# A nanobody against a cyanobacterial FHA domain

The starting design was a 117-residue nanobody set against an FHA domain-containing protein from Cyanophyceae. Its CDR3 lay along the target's strands, CDR1 and CDR2 met the neighbouring charged loops, and the framework added further contacts. All structures and outcomes described here are computed predictions, plausible but unverified by experiment.

Target sequence: MSQPTQPDSVTQLQAHQPRLVHVRTGTVVQIPRHQNVLLMGKPNDHLPPDINVAVFPDADVVSRIHARLVVQDAQLAIEDMGSTNGTYVNGQRLRPGERCSLQVGDWIALGKEDKVTFLLQQE

Starting nanobody: EVQLVESGGGLVQPGGSLRLSCVGSGRTYNPRSTGWYRQAPGQEPEFLARILSDGDTGYADSVKGRFTISRDLAKSTVYLQMDYLKPEDTAVYYCNALIRGRRGSAWGQGTQVTVSS

In silico complex, binder last:
């Protein structure tokens, strides 16, 4: 298998199943099919996250309700949900209310740009 | 631009050691993390180790205790010390960096490691 290349196309959810890879540990996080909104964060009493990041090192920088992945017109995007420490795409902090489209190869950090970081891959 | 160059690969006997180097260069080279992967023919790349900007590290279970990632910031170099090498460690080894402001990962060209008697 050849070395992975940096794709510049938008992720196509219907053709290939996207996944997140936690960069520090190599752990693969599957993105469930057929959900339009996936909450990312830590367990709480009211609204459990679809993607539970509490299992990863340094998760204390991540808010309980931190970010969400959104499927919009077969495109994947990320939005900060008012987190204390911010949501970062490719090292750039998202602005309040910003919905950032994602492509394979993008990396997403929750809380600190390099602490709880996932790389978006195509299976 | 950003360039990563691996070195230190070669032929080694089982039980031996190698130290791989990944030298980063380029005016925009500002890694937030650097890691090592390996790939055997016909296989998906396998994560091995990663070092974050603050020096924190992570390892795959398959290499924990045998491989050590480290860095020399003054030389823009990340190392992979590989001890107690086994034939199963034979692969092309790649370094990978996440660079602030850059989409995707920066990859080196790879260095071959062959563990054989």
């Amino acid at each position: 298998m050849s070395q992975p290349t940096q794709p510049d196309s938008v992720t196509q959810l219907q053709a290939h199943q996207p996944r997140l890879v936690h960069v520090r540990t190599g752990t693969v996080v599957q993105i469930p099919r057929h959900q339009n909104v996936l909450l990312m964060g830590k367990p709480n009493d009211h609204l459990p996250p679809d993607i539970n990041v509490a299992v990863f090192p340094d998760a204390d920088v991540v808010s309980r309700i931190h970010a969400r992945l959104v499927v919009q017109d077969a495109q994947l995007a990320i939005e900060d949900m008012g987190s204390t420490n911010g949501t970062y795409v490719n090292g750039q902090r998202l602005r309040p209310g910003e919905r950032c489209s994602l492509q394979v190869g993008d990396w997403i950090a929750l809380g600190k740009e390099d602490k709880v970081t996932f790389l978006l891959q195509q299976e | 631009e950003v360039q990563l160059v691996e070195s230190g690969g070669g032929l080694v006997q089982p039980g031996g050691s190698l130290r791989l180097s990944c030298v980063g260069s380029g005016r925009t080279y500002n890694p937030r993390s650097t890691g090592w992967y390996r790939q055997a023919p016909g296989q998906e790349p396998e994560f091995l180790a990663r070092i974050l900007s603050d020096g924190d590290t992570g390892y795959a279970d398959s290499v924990k205790g045998r491989f050590t990632i480290s860095r020399d910031l003054a030389k823009s170099t990340v190392y992979l010390q590989m001890d107690y090498l086994k034939p199963e460690d034979t692969a092309v080894y790649y370094c990978n960096a996440l660079i602030r402001g850059r989409r995707g990962s920066a990859w080196g060209q790879g260095t071959q490691v062959t563990v054989s008697s």

Numbering is sequential along each chain and follows no antibody scheme.

## The charged loops and the Trp107 surface

The first round tried D56F/L98F. In CDR2, Asp56 had formed salt bridges with target Arg24 and Lys115, while Leu98 in CDR3 rested on target Val23 and Trp107. Predicted binding went down sharply, and the starting design remained the lead. The variant had no reliable placement, so lost charge pairing and crowding at 98 were both possible causes.

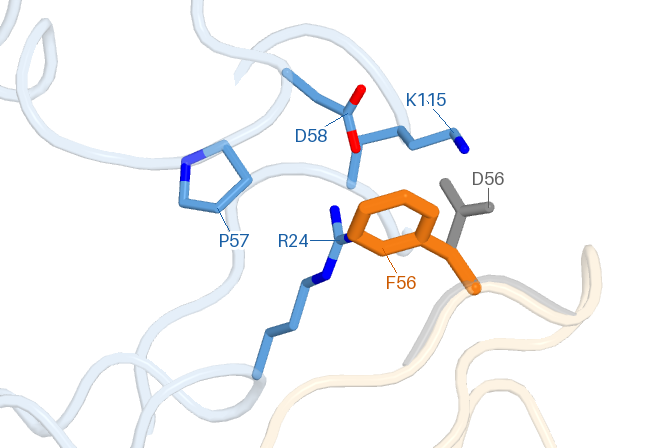
D56F near target Arg24, Asp58 and Lys115, with the old side chain gray, the new one orange and target residues blue. These views use one predicted model apiece and draw its polar contacts as dashes; the description keeps to bonds found in a majority of the models.

Next came R32F/G58R/R100K. In CDR1, Arg32 had lain against target Trp107 and paired with Glu113 and Asp114. The binder's Gly58 had grazed target Arg24, and its Arg100 had paired with target Glu113. This variant far outperformed the start in predicted binding and became the current lead.

The pose shifted. Phe32 kept the old neighbours and added target Ala109, Arg58 formed a salt bridge with target Asp58 despite the nearby positive Arg24 and Lys115, and Lys100 made only glancing contact. Target Asp114 found new partners in binder Ser33 and Arg50. Aromatic packing and the new charge pairs probably helped, though no single change could be credited.

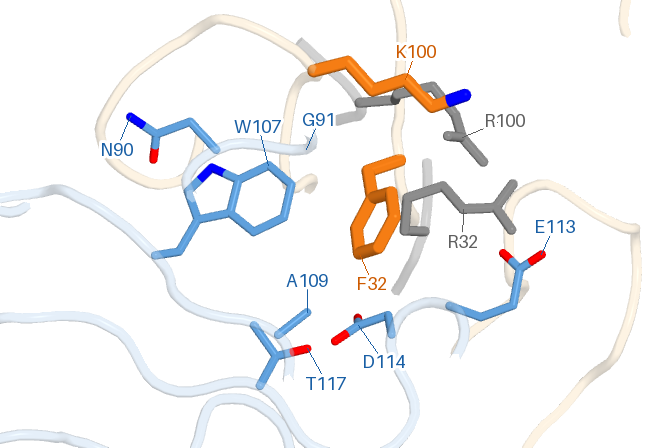
R32F and R100K beside target Asn90, Trp107, Ala109, Glu113 and Asp114.

## CDR3 along the strands

Round three brought D56G/R103Q/S105N. The binder's Arg103 had hydrogen-bonded to target Gln103 and formed a salt bridge with Asp106, whereas its Asp56 and Ser105 only brushed target Lys115 and Leu119, respectively. Introducing these changes gave a steep decline in modelled binding, and they were dropped. No dependable pose emerged, but removing the charge opposite target Asp106 seemed the likeliest cost.

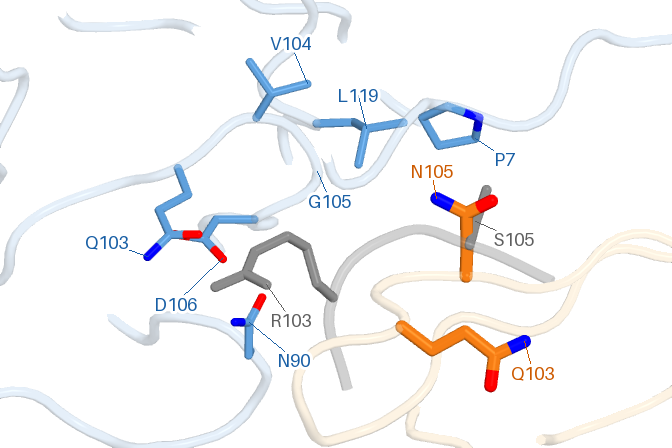
R103Q and S105N near target Gln103, Asp106 and Leu119.

L98Y/R102S replaced a leucine that sat against target Val23, Trp107 and Thr117, and an arginine whose backbone hydrogen-bonded to that same tryptophan. Expected binding fell far below the current lead's, and the complex could not be placed with confidence. Serine can offer the same backbone bond, so suspicion fell mainly on the bulky tyrosine.

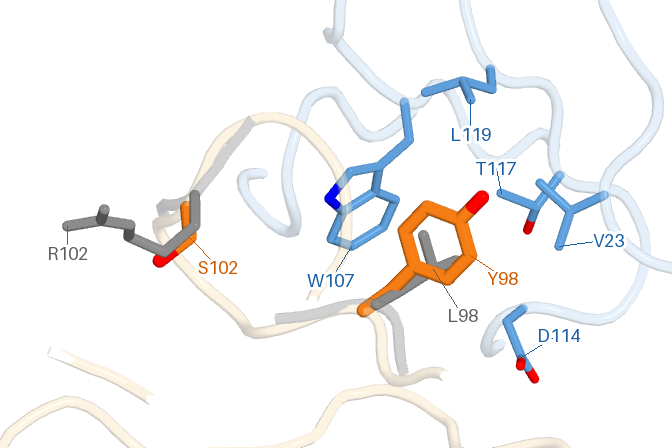
L98Y and R102S with target Val23, Trp107 and Thr117.

G101L/G104L altered two CDR3 glycines that made main-chain hydrogen bonds with target Asn90 and Gly105, respectively. The binder carrying both leucines badly underperformed the current lead in predicted binding and had no settled pose. Glycine permits close approach and unusual backbone angles, and leucine may have prevented either at one or both sites.

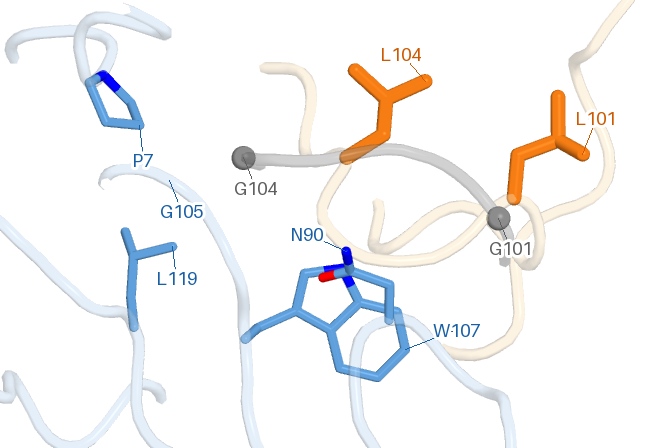
G101L and G104L near target Asn90, Gly105 and Trp107.

## CDR2 and the hydrophobic centre

Round six tried L52R/S53K in CDR2. Leu52 had leaned on the target's Glu113, Asp114 and Lys115, and Ser53 had hydrogen-bonded to that glutamate. Putting in the two basic residues produced a large decline in computed binding, with no trustworthy pose. An acidic patch might seem to invite positive charge, but this loop also carries a lysine, and the long side chains may have spoiled a close fit.

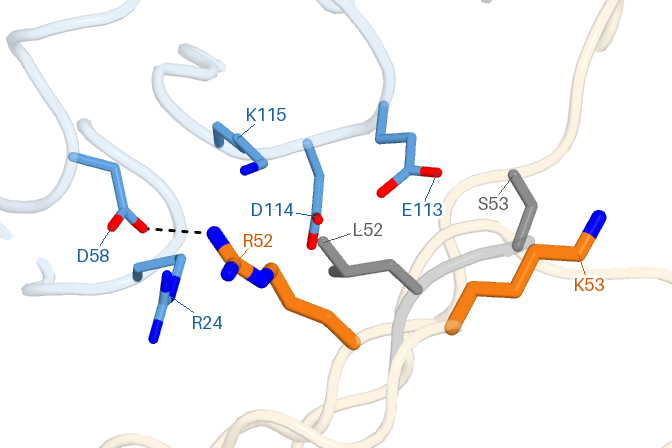
L52R and S53K with target Glu113, Asp114 and Lys115.

L98I/I99M changed the leucine lying on target Val23, Trp107 and Thr117, along with an isoleucine that scarcely reached the tryptophan. Predicted binding dropped heavily, and the placement was again uncertain. Both changes preserved hydrophobicity, which suggested a problem of shape, perhaps because isoleucine at 98 branches closer to the backbone. Met99 could not be excluded.

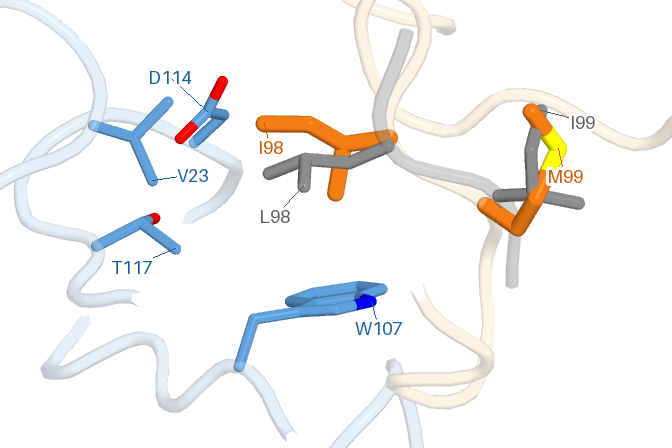
L98I and I99M near target Val23, Trp107 and Thr117.

Round eight introduced F32W/S105L. The binder's Phe32 had covered target Trp107, Ala109, Glu113 and Asp114, while its Ser105 skimmed target Leu119. This version outperformed the current lead in modelled binding, and both changes were carried forward.

Trp32 reached target Tyr88 and Gly91 and hydrogen-bonded to the backbone of Glu113. Binder Leu105 settled on target Val23, and framework Tyr37 gained a hydrogen bond to the backbone of target Arg24. The larger ring, with its NH donor, and the added nonpolar contact could each have contributed.

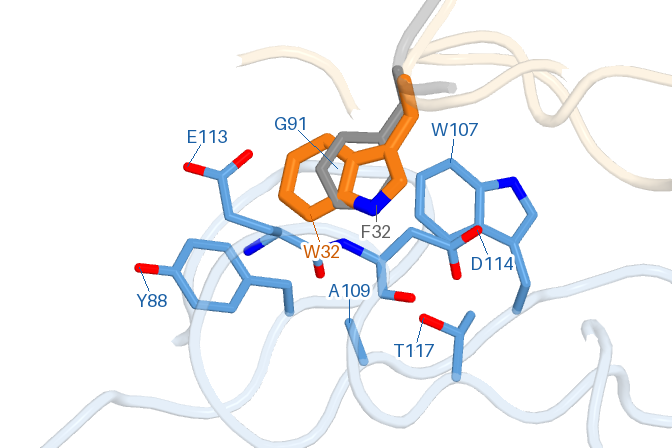
F32W among target Tyr88, Gly91, Trp107 and Glu113.

## Around target Asp114 and Arg24

R50K/G104V altered the binder's salt bridge partner for target Asp114 and the glycine bonded to the main chain of target Gly105. Computed binding went down a long way, and no convincing pose was found. Lysine keeps the charge but lacks arginine's reach and forked head, and valine may have crowded the backbone pairing. Either could have accounted for the loss.

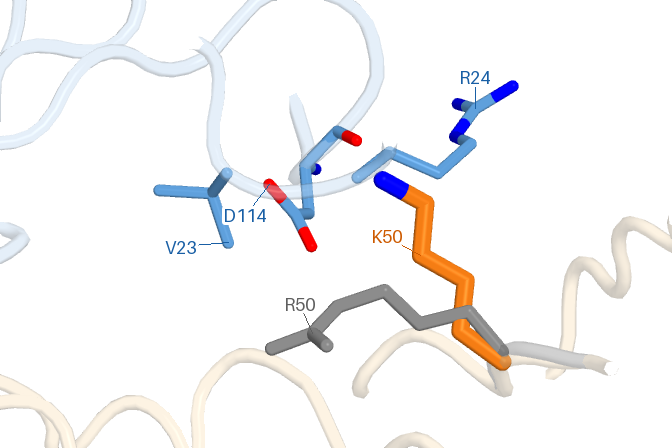
R50K near target Val23, Arg24 and Asp114.

In round ten the changes were L52F/G101D. Binder Leu52 had rested on the target loop from Glu113 to Lys115, and binder Gly101 had bonded to the backbone of target Asn90. The resulting nanobody fell far short of the current lead in predicted binding.

Asp101 kept the backbone bond and added a hydrogen bond to target Gln92, so that contact did not strictly require glycine. Phe52, however, lay against target Arg24, and the binder lost both the Arg50 salt bridge and the Trp32 hydrogen bond. A loosened hold on the acidic loop seemed the better explanation.

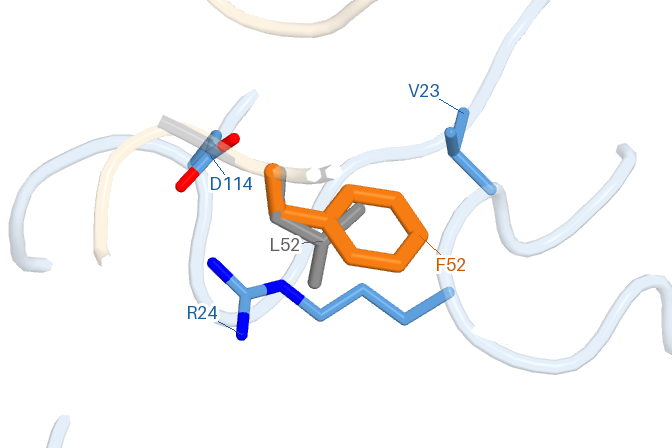
L52F with target Val23, Arg24 and Asp114.

R58T/L105Q exchanged the arginine that lay on target Arg24 and paired with Asp58, and the leucine touching target Val23. Making these changes brought a large decline in expected binding. Thr58 hydrogen-bonded to target Arg24 but could not replace the salt bridge, and Gln105 moved to target Leu119. Binder Asp54 gained a salt bridge to target Lys115, apparently too little to offset these losses and the hydrogen bonds given up by binder Trp32, Ser33 and Tyr37.

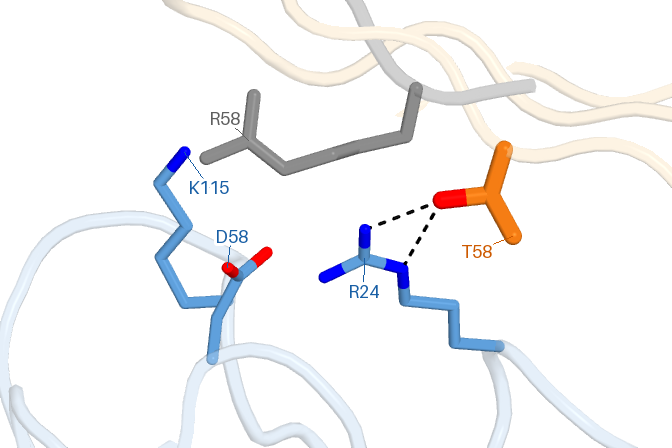
R58T beside target Arg24, Asp58 and Lys115.

## CDR1 and the contact with target Asp58

Round twelve combined W32R/L98W/R103H. The binder's Trp32 had spanned target Tyr88, Trp107 and the acidic loop, its Leu98 had sat on target Val23, Trp107 and Thr117, and its Arg103 had paired with target Asp106. Predicted binding plunged. With three separate sites altered and no reliable pose, the damage could not be apportioned.

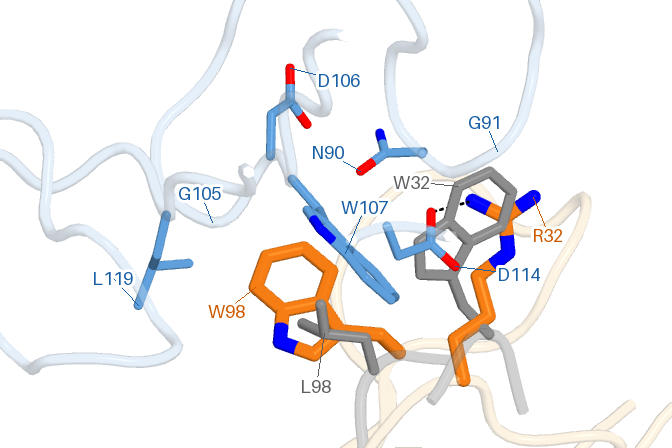
W32R and L98W with target Gly91, Trp107 and Asp114.

N30S/W32R/I99V changed the same tryptophan together with binder Asn30, which had no steady contact, and Ile99, which just reached target Trp107. This binder trailed the current lead by a wide margin in modelled binding. Ser30 and Val99 made little or no contact. Arg32 touched target Trp107 and paired with Asp114, but no longer reached Tyr88 or Gly91, and binder Ser33 and Arg50 lost their bonds to that aspartate. The new salt bridge probably came at the expense of a better network.

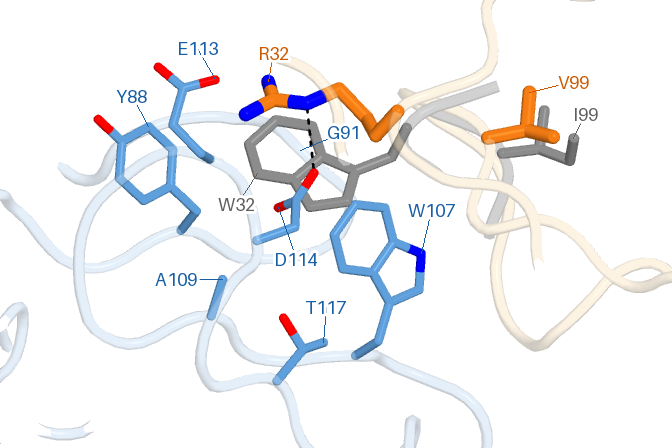
W32R and I99V near target Tyr88, Trp107 and Asp114.

Y29I/R58G replaced a CDR1 tyrosine without lasting target contact and the arginine paired with target Asp58. Introducing the two gave a decline in computed binding, and the current lead stood. Ile29 made no steady contact either, and Gly58 hardly reached target Arg24. Framework Phe47 picked up target Thr25 and Gly26, as in the starting design, while binder Trp32 and Ser33 lost hydrogen bonds. This suggested that Arg58 helped hold the shifted pose.

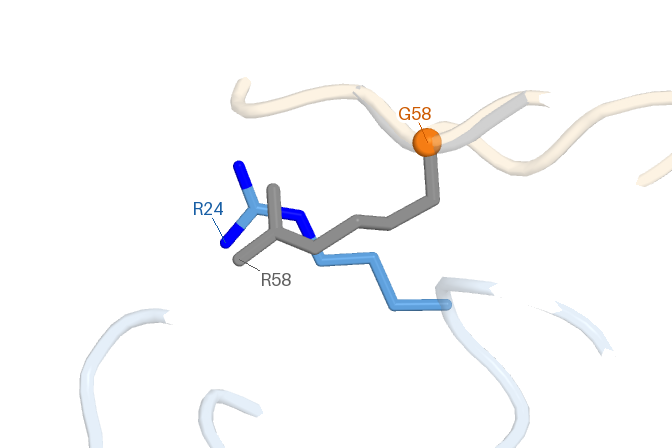
R58G beside target Arg24.

W32Y/R58H put different rings in place of the tryptophan stretching from target Tyr88 to Asp114 and the arginine facing target Asp58. Expected binding went down steeply. Tyr32 kept the hydrogen bond to the backbone of target Glu113 but missed Tyr88 and Gly91. His58 hydrogen-bonded to target Arg24 and made no salt bridge. A smaller aromatic surface and a largely neutral residue at 58 probably both counted against it.

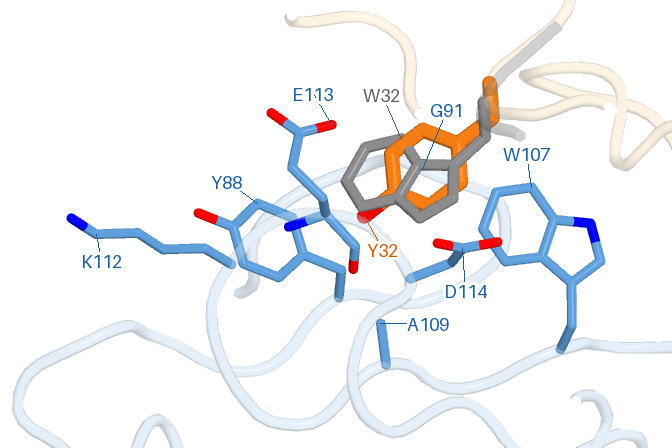
W32Y among target Tyr88, Gly91, Trp107 and Glu113.

## The CDR3 tip

Round sixteen tried K100I/R102V. The binder's Lys100 had lightly touched target Asn90 and Trp107, and its Arg102 had bonded to that tryptophan through its own backbone. The nanobody carrying this pair outperformed the current lead in predicted binding and replaced it.

Ile100 still made only light contact and Val102 kept the backbone bond, while binder Ser53 gained a backbone hydrogen bond to target Glu113. The local contacts did not explain the gain, though β-branched residues may have steadied an extended CDR3.

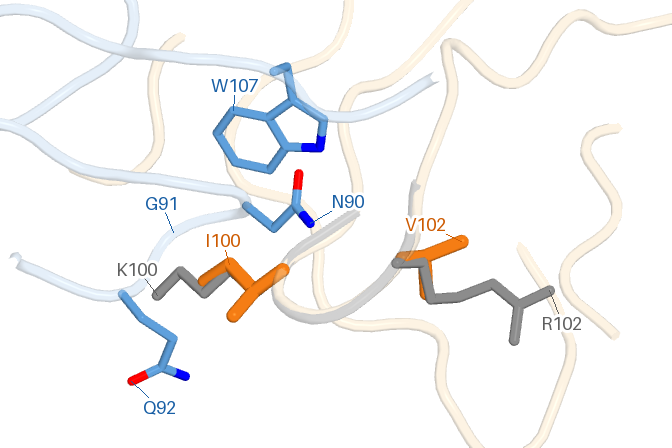
K100I and R102V near target Asn90, Gly91, Gln92 and Trp107.

## The whole interface

That design was the best overall. It carried R32W/G58R/R100I/R102V/S105L relative to the start, its predicted binding was far better, and its interface was modelled with confidence.

Final nanobody: EVQLVESGGGLVQPGGSLRLSCVGSGRTYNPWSTGWYRQAPGQEPEFLARILSDGDTRYADSVKGRFTISRDLAKSTVYLQMDYLKPEDTAVYYCNALIIGVRGLAWGQGTQVTVSS

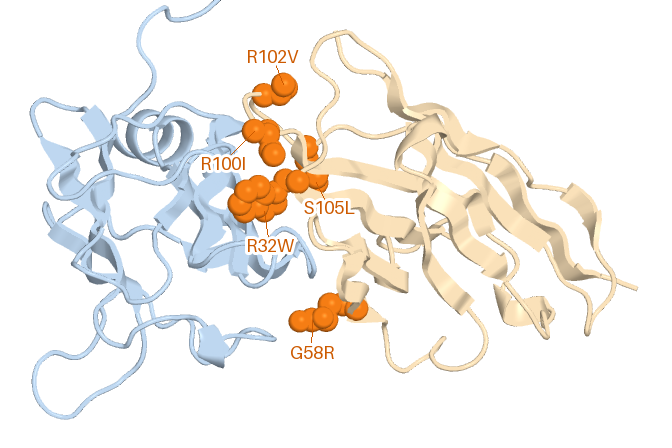
The final complex, with the target pale blue, the binder pale orange and side chains that differ from the start as orange spheres.

The predictions favoured a broad aromatic at binder position 32, with tryptophan covering target Tyr88, Gly91, Trp107 and Ala109. They also favoured leucines at 98 and 105 against target Val23. Every variant that replaced Leu98, whether with an aromatic or with isoleucine, lost its reliable pose.

Around this centre, the preferred designs had arginines at binder positions 50, 58 and 103, facing target Asp114, Asp58 and Asp106, respectively. Binder Ser33, Leu52 and Ser53 held the acidic loop. CDR3 made backbone hydrogen bonds, best with glycine at 104 and, less certainly, at 101, while positions 100 and 102 accepted β-branched hydrophobic residues and needed no charge.

The predictions argued against returning arginine to 32, placing bulky or basic residues at 52 and 53, adding a side chain at 104, or giving up any of the three arginine–aspartate pairs. Since every round combined changes, each of these single-position preferences remains an inference.